Nanobody replacements against a Nanoarchaeota DUF3006 protein

The target was a DUF3006 domain-containing protein from Nanoarchaeota: MYEGFLHLNEGLIYGVIREIKKDRILVEAGGERKYYDLEAIPMGISEGDYVRLFVRDGKVFFIEKLSREEYEEFRRILEDLIKLK

The starting nanobody, numbered sequentially along the chain, was: QVQLVETGGGLVQPGGSLKLSCAASGSILRIAFAGWYRQAPGKQRELVATMFGDISRNSEDSVKGRFTISRDNAKNTVYLQMNSLKPEDTAVYYCNADVLGLDLRSYWGQGTQVTVSS

The predicted pose of the binder on its target:
């Protein structure tokens, strides 16, 4: 399992929503779970959703839902990178 | 270092068409994700269309069937074909791409204005 490539320290995160609270979300990426602060939960985001998000200083400033097919295509692209290297 | 440059915006009459381009330059192995977003004055930035590899999706019902994302990998360029334009499509359009190089990084262009007005 190559979940380490899903954790990006540059503010870009592809992951799965594991918990939604009033002012934060728990996101699983790269086999790790972290809380990120949100001012407001965007409409249409639910626990279990695949997401692409940008964070800065532990705060989410951009989040969007992905379909399962999109998330799986992202995973395939990362696996191809490993094969090229 | 990667740079994204949007072109193709402008003033167009309702019912017209525009094709936006987003050219990526720099050291690029692959564009993994490309997306077009727009922001009208006083509104939040919203998703218009995305593409993961060969999978594309329009995120707004109001643009479905009118806007098409595509790309030319040889040119590292992503396109947004916009047809049947309406005044409510007026906005700054931004390109975003997640680019594979030494690692995976996300880049945004500076935006291109689209104005639909008679």
């Amino acid at each position: 399992m190559y979940e380490g490539f899903l954790h990006l320290n540059e503010g870009l995160i592809y992951g799965v929503i594991r918990e939604i609270k009033k002012d934060r979300i728990l996101v699983e990426a790269g086999g790790e779970r972290k809380y990120y602060d949100l001012e407001a939960i965007p409409m249409g985001i639910s626990e279990g959703d695949y997401v692409r998000l940008f964070v800065r200083d532990g705060k989410v400033f951009f989040i969007e839902k992905l379909s399962r097919e999109e998330y799986e295509e992202f995973r395939r692209i990362l696996e191809d990178l490993i094969k090229l290297k | 270092q990667v740079q994204l440059v949007e072109t193709g915006g402008g003033l167009v009459q309702p019912g017209g068409s525009l094709k936006l381009s987003c050219a990526a330059s720099g050291s690029i192995l692959r564009i993994a994700f490309a997306g077009w977003y727009r922001q009208a004055p006083g509104k939040q930035r919203e998703l218009v269309a995305t593409m993961f590899g060969d999978i594309s999706r329009n995120s707004e019902d109001s643009v479905k069937g009118r806007f098409t994302i595509s790309r030319d990998n040889a040119k590292n360029t992503v396109y947004l074909q916009m047809n049947s334009l309406k005044p409510e499509d007026t906005a700054v359009y931004y390109c975003n791409a997640d680019v594979l190089g030494l690692d995976l990084r996300s880049y945004w262009g500076q935006g291109t204005q689209v104005t639909v007005s008679s």

All structures and binding outcomes here were computed, and none was measured.

The Gly53→Met variant's predicted affinity for the target decreased. Gly53, in the binder's CDR2, had only grazed Glu73 and Ile77 on a target helix. With methionine, the complex could not be modelled reliably, so a lack of room for the long side chain was only a possible explanation.

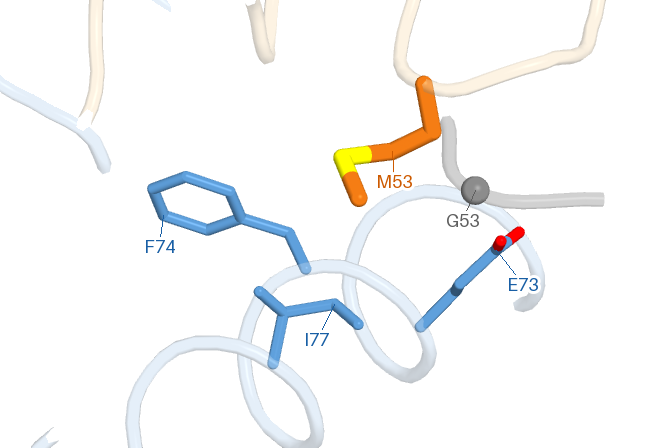
Gly53→Met near target Glu73, Phe74 and Ile77, with the old side chain gray, the new one orange and target residues blue. Here and below, any dashes link polar atoms that lie close in one sampled model; some don't hold up in repeat predictions, and the text doesn't count them.

Binding-wise, the Gly53→Tyr variant was predicted to be impaired. The ring rested against target Glu73 and Ile77, which glycine had hardly reached, and the binder's Leu47 picked up target Glu64. These added contacts did not explain the decline, though a bulky residue may have strained a loop suited to glycine.

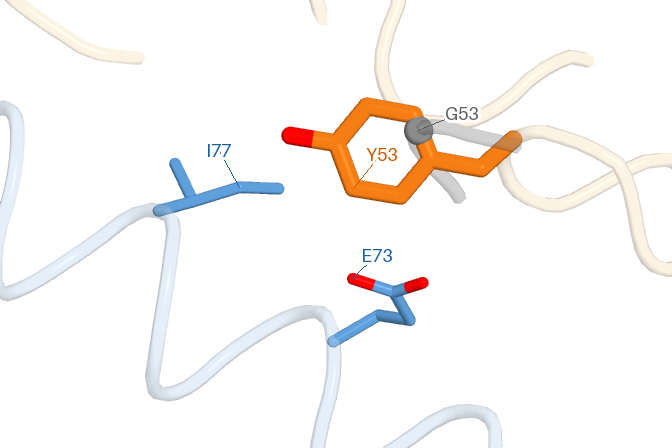
Gly53→Tyr with target Glu73 and Ile77.

For Asn96→Gln, the computed affinity was compromised. Asn96, at the base of CDR3, hydrogen-bonded to Arg52 on a target strand. Glutamine kept that bond and reached target Phe54, but the binder shifted. Its Leu29 and Leu47 gained contacts, while Arg30, Ile55 and Asp98 lost target Ile77, Glu73 and Leu12, respectively. One extra methylene seemed enough to disturb the wider fit.

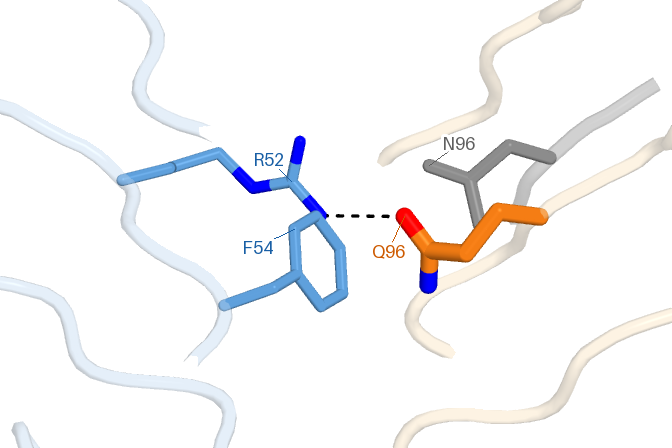
Asn96→Gln with target Arg52 and Phe54.

The Asp98→Asn variant was predicted to come out far behind the best design so far. In CDR3, Asp98 had formed a salt bridge with target Arg52, hydrogen-bonded to Tyr14 and lain against Leu12 and Tyr14. The variant gave no dependable binding arrangement. Since asparagine is nearly the same size but neutral, the negative charge was probably what mattered.

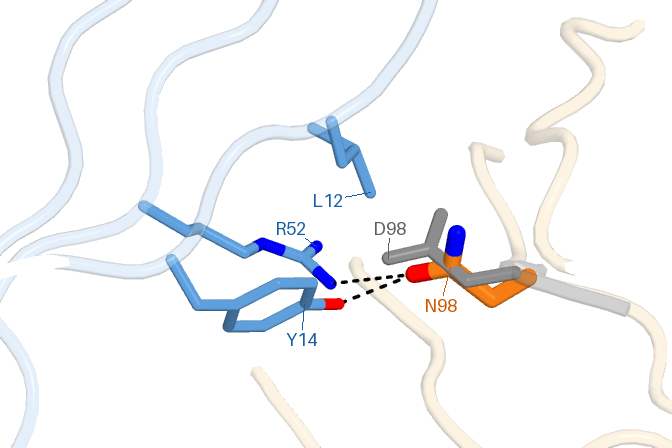
Asp98→Asn with target Leu12, Tyr14 and Arg52.

Per the model, Ser106→Tyr probably impaired recognition of the target severely. Ser106, late in CDR3, had nestled against target Leu12 and Phe54 and hydrogen-bonded to Arg52. With tyrosine, the binder's placement became uncertain. Both residues carry a hydroxyl, but tyrosine holds it beyond a large ring that likely did not fit against these strands.

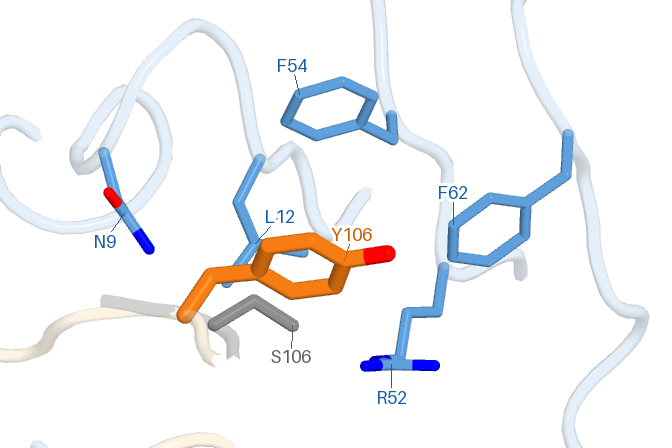
Ser106→Tyr with target Leu12, Arg52, Phe54 and Phe62.

With Gly53→Asn and Leu102→Thr together, predicted affinity was about maintained. Asn53 touched and hydrogen-bonded to target Glu73, where glycine had made only glancing contact. In CDR3, Leu102 had lacked a steady partner, and threonine merely brushed target Lys85. The new bond brought no net benefit in this pairing, and neither replacement was kept.

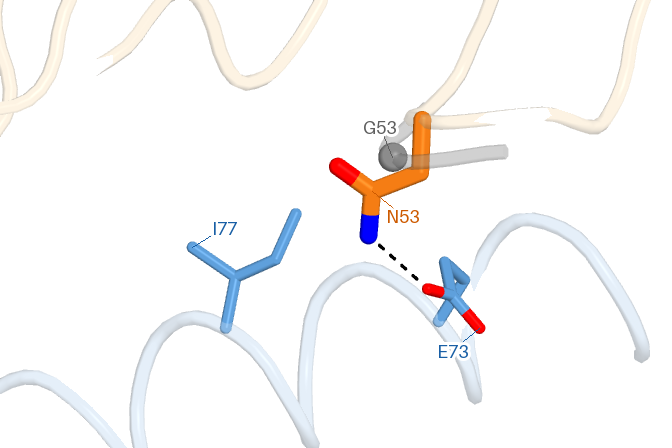
Gly53→Asn with target Glu73 and Ile77.

In modelled binding, the Arg30→Met variant was essentially unchanged. Both side chains at this CDR1 position leaned on target Ile77, suggesting that the contact depended on a long carbon chain more than on charge. The binder's Leu47 gained target Glu64, while its Ala32 lost Ile77. Arginine stayed.

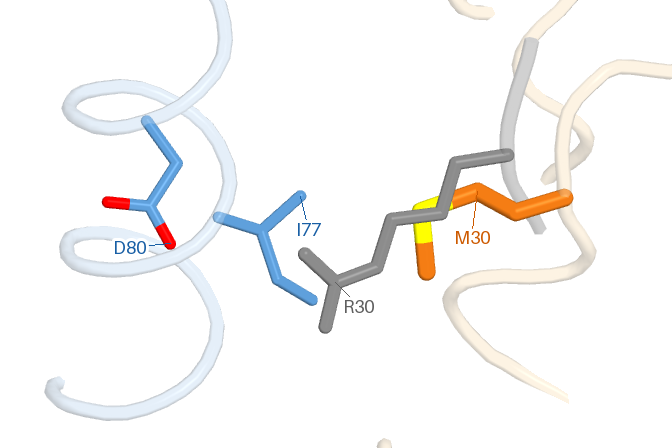
Arg30→Met with target Ile77 and Asp80.

Predicted affinity for Phe52→Lys was heavily compromised. The binder's Phe52, in CDR2, had sat among target Tyr14, Leu66, Glu70, Glu73 and Phe74, and no credible complex emerged with lysine. The nearby glutamates might seem to invite a positive charge, but covering the hydrophobic surface between them was apparently more important.

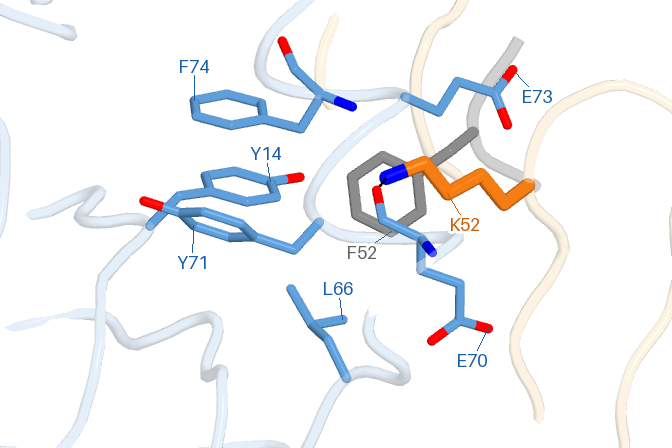
Phe52→Lys with target Tyr14, Leu66, Glu70, Glu73 and Phe74.

The Ser106→Leu variant was expected to fall far behind the best design so far. Leucine might have suited serine's nonpolar neighbours, target Leu12 and Phe54, but it could not hydrogen-bond to Arg52, and the model found no convincing placement. Taken with tyrosine, this suggested a site that needed a small residue, perhaps also a polar one.

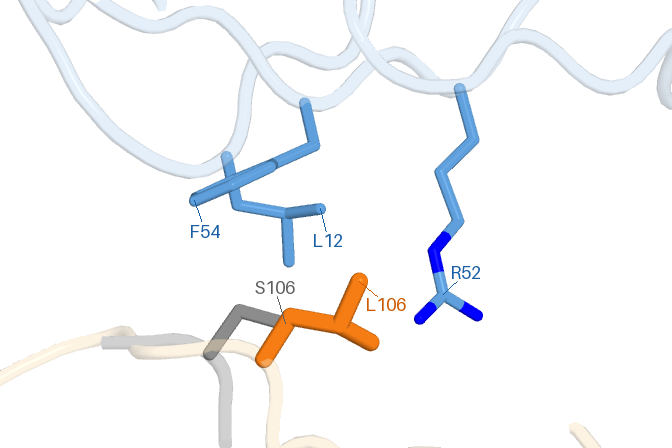
Ser106→Leu with target Leu12, Arg52 and Phe54.

According to the model, Asn96→Arg probably damaged recognition severely. It put a long, positive side chain where a short amide had hydrogen-bonded to target Arg52, and the complex was no longer well defined. Charge repulsion may have compounded the length problem suggested by glutamine.

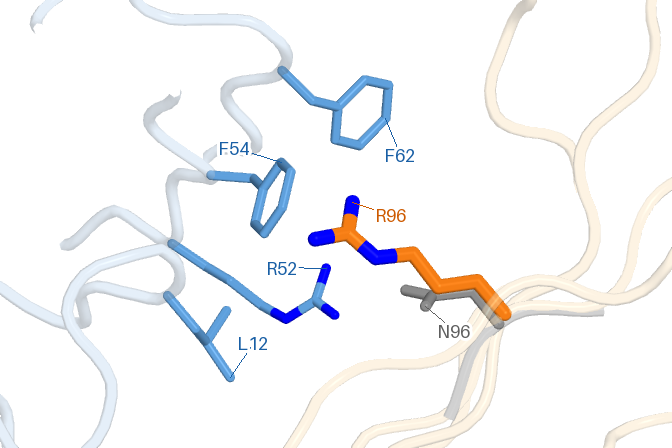
Asn96→Arg with target Leu12, Arg52, Phe54 and Phe62.

The variant combining Thr50→Ser and Leu104→Ile roughly maintained its predicted affinity. Position 50 in CDR2 just skimmed target Glu70 either way. In CDR3, Leu104 had touched target Leu12, Tyr14 and Phe74, whereas isoleucine kept Phe74 and exchanged the strand residues for helical Leu81 as the binder shifted. One set of hydrophobic contacts seemingly substituted for another, and the pair was not carried forward.

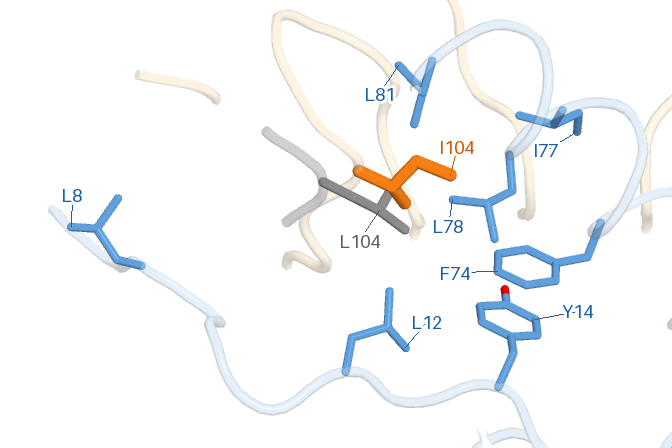
Leu104→Ile with target Leu12, Tyr14, Phe74 and Leu81.

Binding-wise, the variant with Leu104→Phe and Arg105→Pro was modelled as impaired. Phe104 retained target Phe74 but lost Leu12 and Tyr14, with nothing in exchange, and Pro105 gave up arginine's faint contact with Leu12. The ring may have fitted poorly, or proline may have constrained CDR3, but the two effects could not be separated.

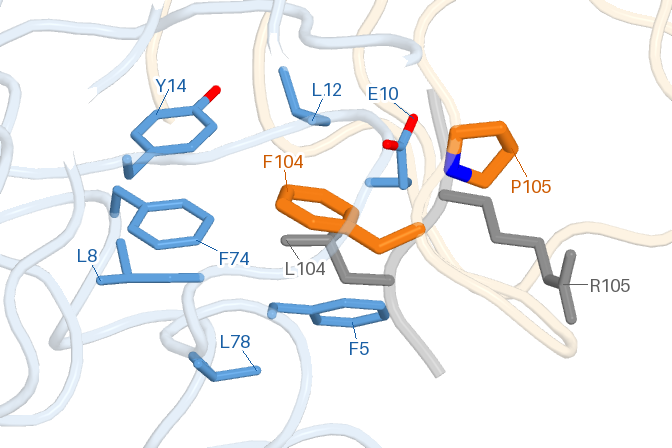
Leu104→Phe and Arg105→Pro with target Leu12, Tyr14 and Phe74.

For Arg105→Lys, computed affinity was about unaltered. Lysine preserved the charge and settled against target Asn9, whereas arginine had only brushed Leu12. This CDR3 side chain appeared to contribute little in either form, and the replacement was not kept.

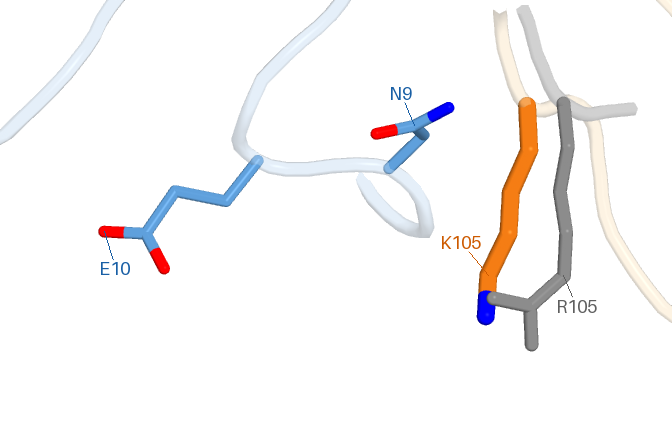
Arg105→Lys with target Asn9 and Glu10.

The Phe52→Leu variant was predicted to come out ahead, and it became the best design so far. Leucine lost the ring's contact with target Tyr14 but held Leu66, Glu70, Glu73 and Phe74. Nearby, the binder's Ile55 gained Glu70 and the backbone of Asp54 hydrogen-bonded to Glu73, although this brought their like charges close. Framework Tyr37 lost target Phe62. A smaller residue that was still hydrophobic may have let CDR2 sit more snugly on the helix.

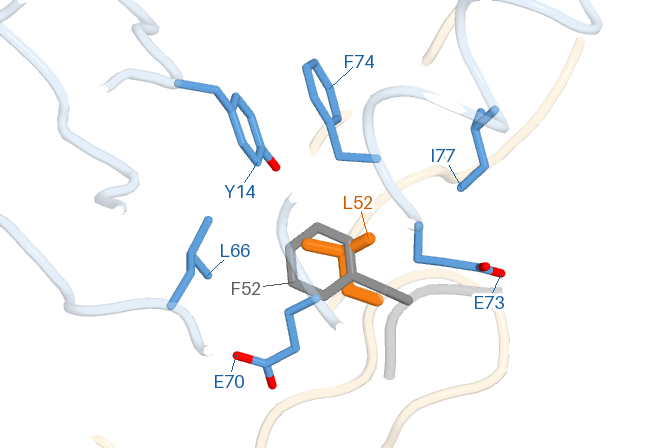
Phe52→Leu with target Tyr14, Leu66, Glu70, Glu73 and Phe74.

Per the model, Leu52→Arg with Gly53→Val probably left recognition of the target badly impaired. Leucine's contacts with target Leu66, Glu70, Glu73 and Phe74 gave way to an unreliable prediction of the complex. Arginine echoed the earlier lysine result, but valine also put a branched side chain in place of glycine, so either could have been responsible.

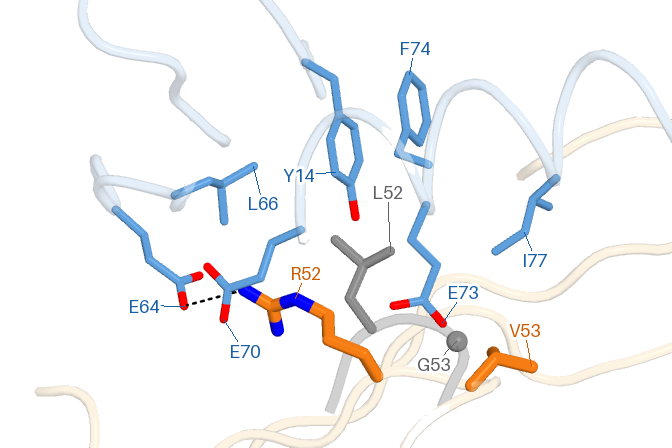
Leu52→Arg and Gly53→Val with target Leu66, Glu70, Glu73, Phe74 and Ile77.

The Leu100→Val variant's predicted affinity increased, and valine was carried forward along with Leu52. In the best design so far, Leu100 in CDR3 had only skimmed target Ile77, Leu78 and Leu81. Valine made firmer contact with Leu81 and reached Phe5, so the compact side chain seemed to seat better between these helical residues. Elsewhere, the binder's Tyr37 regained target Phe62 and its Leu52 lost Leu66.

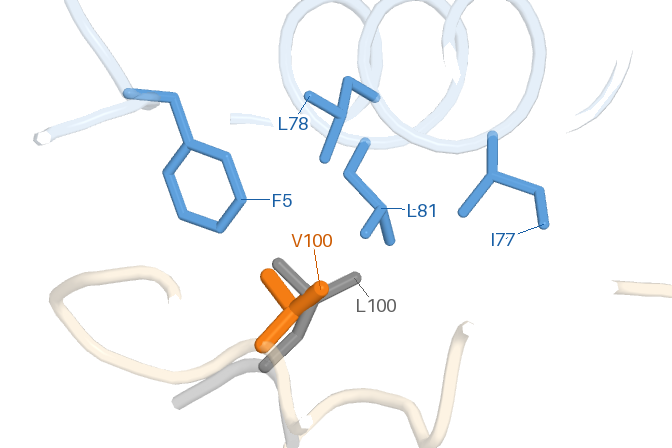
Leu100→Val with target Phe5, Ile77, Leu78 and Leu81.

Modelled binding improved with Ala32→Ile and Arg105→Gly together, and both were kept. In CDR1, alanine had touched target Ile77, while isoleucine extended to Phe74 as well. Position 105 still only grazed target Leu12. The binder's Tyr37, Leu104 and Trp108 lost target Phe62, Tyr14 and Phe54, respectively. Fuller hydrophobic coverage of the helix was a plausible reason for the gain, but so was a more flexible CDR3, and neither replacement was tried alone.

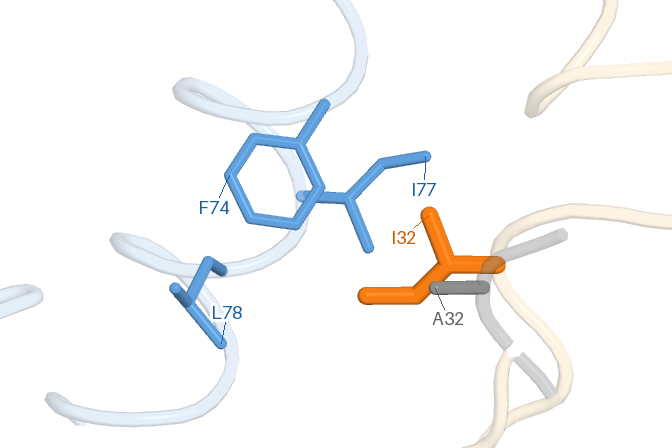
Ala32→Ile with target Phe74, Ile77 and Leu78.

Computed affinity for Leu52→Val with Gly53→Thr was severely compromised. Valine kept target Glu70 and Glu73 but fell short of Phe74, which leucine had reached. Threonine touched and hydrogen-bonded to Glu73, which glycine had scarcely met. The binder's Asp54 moved away from that glutamate, and its Leu29 and Arg30 lost target Leu81. The lost hydrophobic contacts probably outweighed the new bond, though the blame could not be assigned to one replacement.

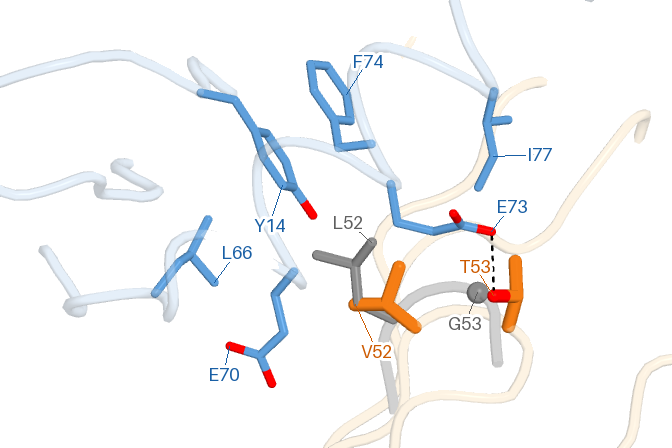
Leu52→Val and Gly53→Thr with target Glu70, Glu73, Phe74 and Ile77.

The Ile55→Gln variant was predicted to trail the best design so far. In CDR2, Ile55 had lain across target Glu69, Glu70 and Glu73, but glutamine touched only Glu69. Even on this acidic stretch, a branched nonpolar residue seemed the better match, presumably because it rested on the glutamates' carbon chains.

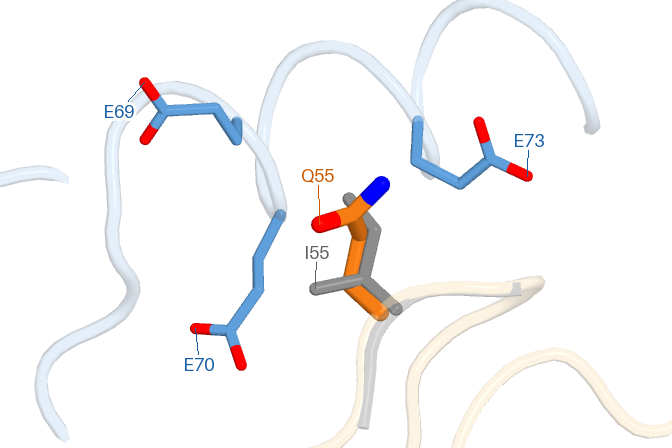
Ile55→Gln with target Glu69, Glu70 and Glu73.

The best design overall carried Ala32→Ile, Phe52→Leu, Leu100→Val and Arg105→Gly. Its interface was modelled with confidence, and it was predicted to bind far better than the starting nanobody.

Its sequence was: QVQLVETGGGLVQPGGSLKLSCAASGSILRIIFAGWYRQAPGKQRELVATMLGDISRNSEDSVKGRFTISRDNAKNTVYLQMNSLKPEDTAVYYCNADVVGLDLGSYWGQGTQVTVSS

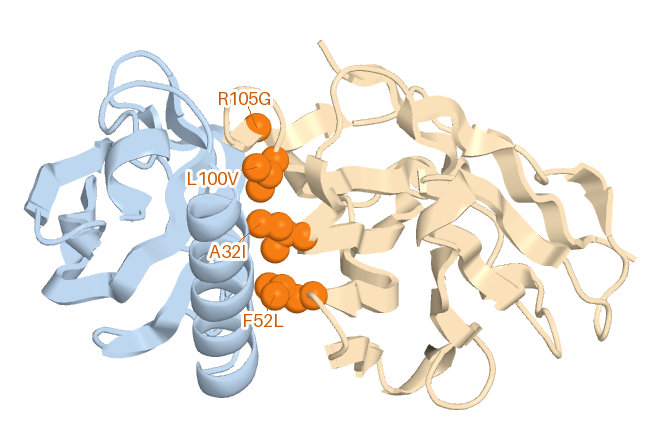
The final complex, with the target pale blue, the binder pale orange and side chains that differ from the start as orange spheres.

On the target's strands, the predictions favored short, precisely placed polar residues around Arg52. The binder needed a negative charge at Asp98, which also hydrogen-bonded to target Tyr14, a short amide at Asn96, and a small residue at Ser106 beside target Leu12 and Phe54. The binder's Tyr37 hydrogen-bonded to target Arg52 and Glu64, and its Phe33 lay against Arg52, though neither was varied.

On the helices, the predictions favored medium-sized aliphatic residues. The binder's Leu52, Ile32 and Leu104 gathered around target Phe74, Val100 met Phe5 and Leu81, and Ile55 covered the glutamates, with Arg57 making a salt bridge to Glu70. Positions 30 and 105 were more forgiving.

The modelled results argued against neutralizing the binder's Asp98, enlarging Asn96 or Ser106, putting a positive charge at its position 52, adding bulk at Gly53, or replacing Ile55 with a polar residue such as glutamine. They favored preserving the fit around target Arg52 and Phe74 over simply adding contacts.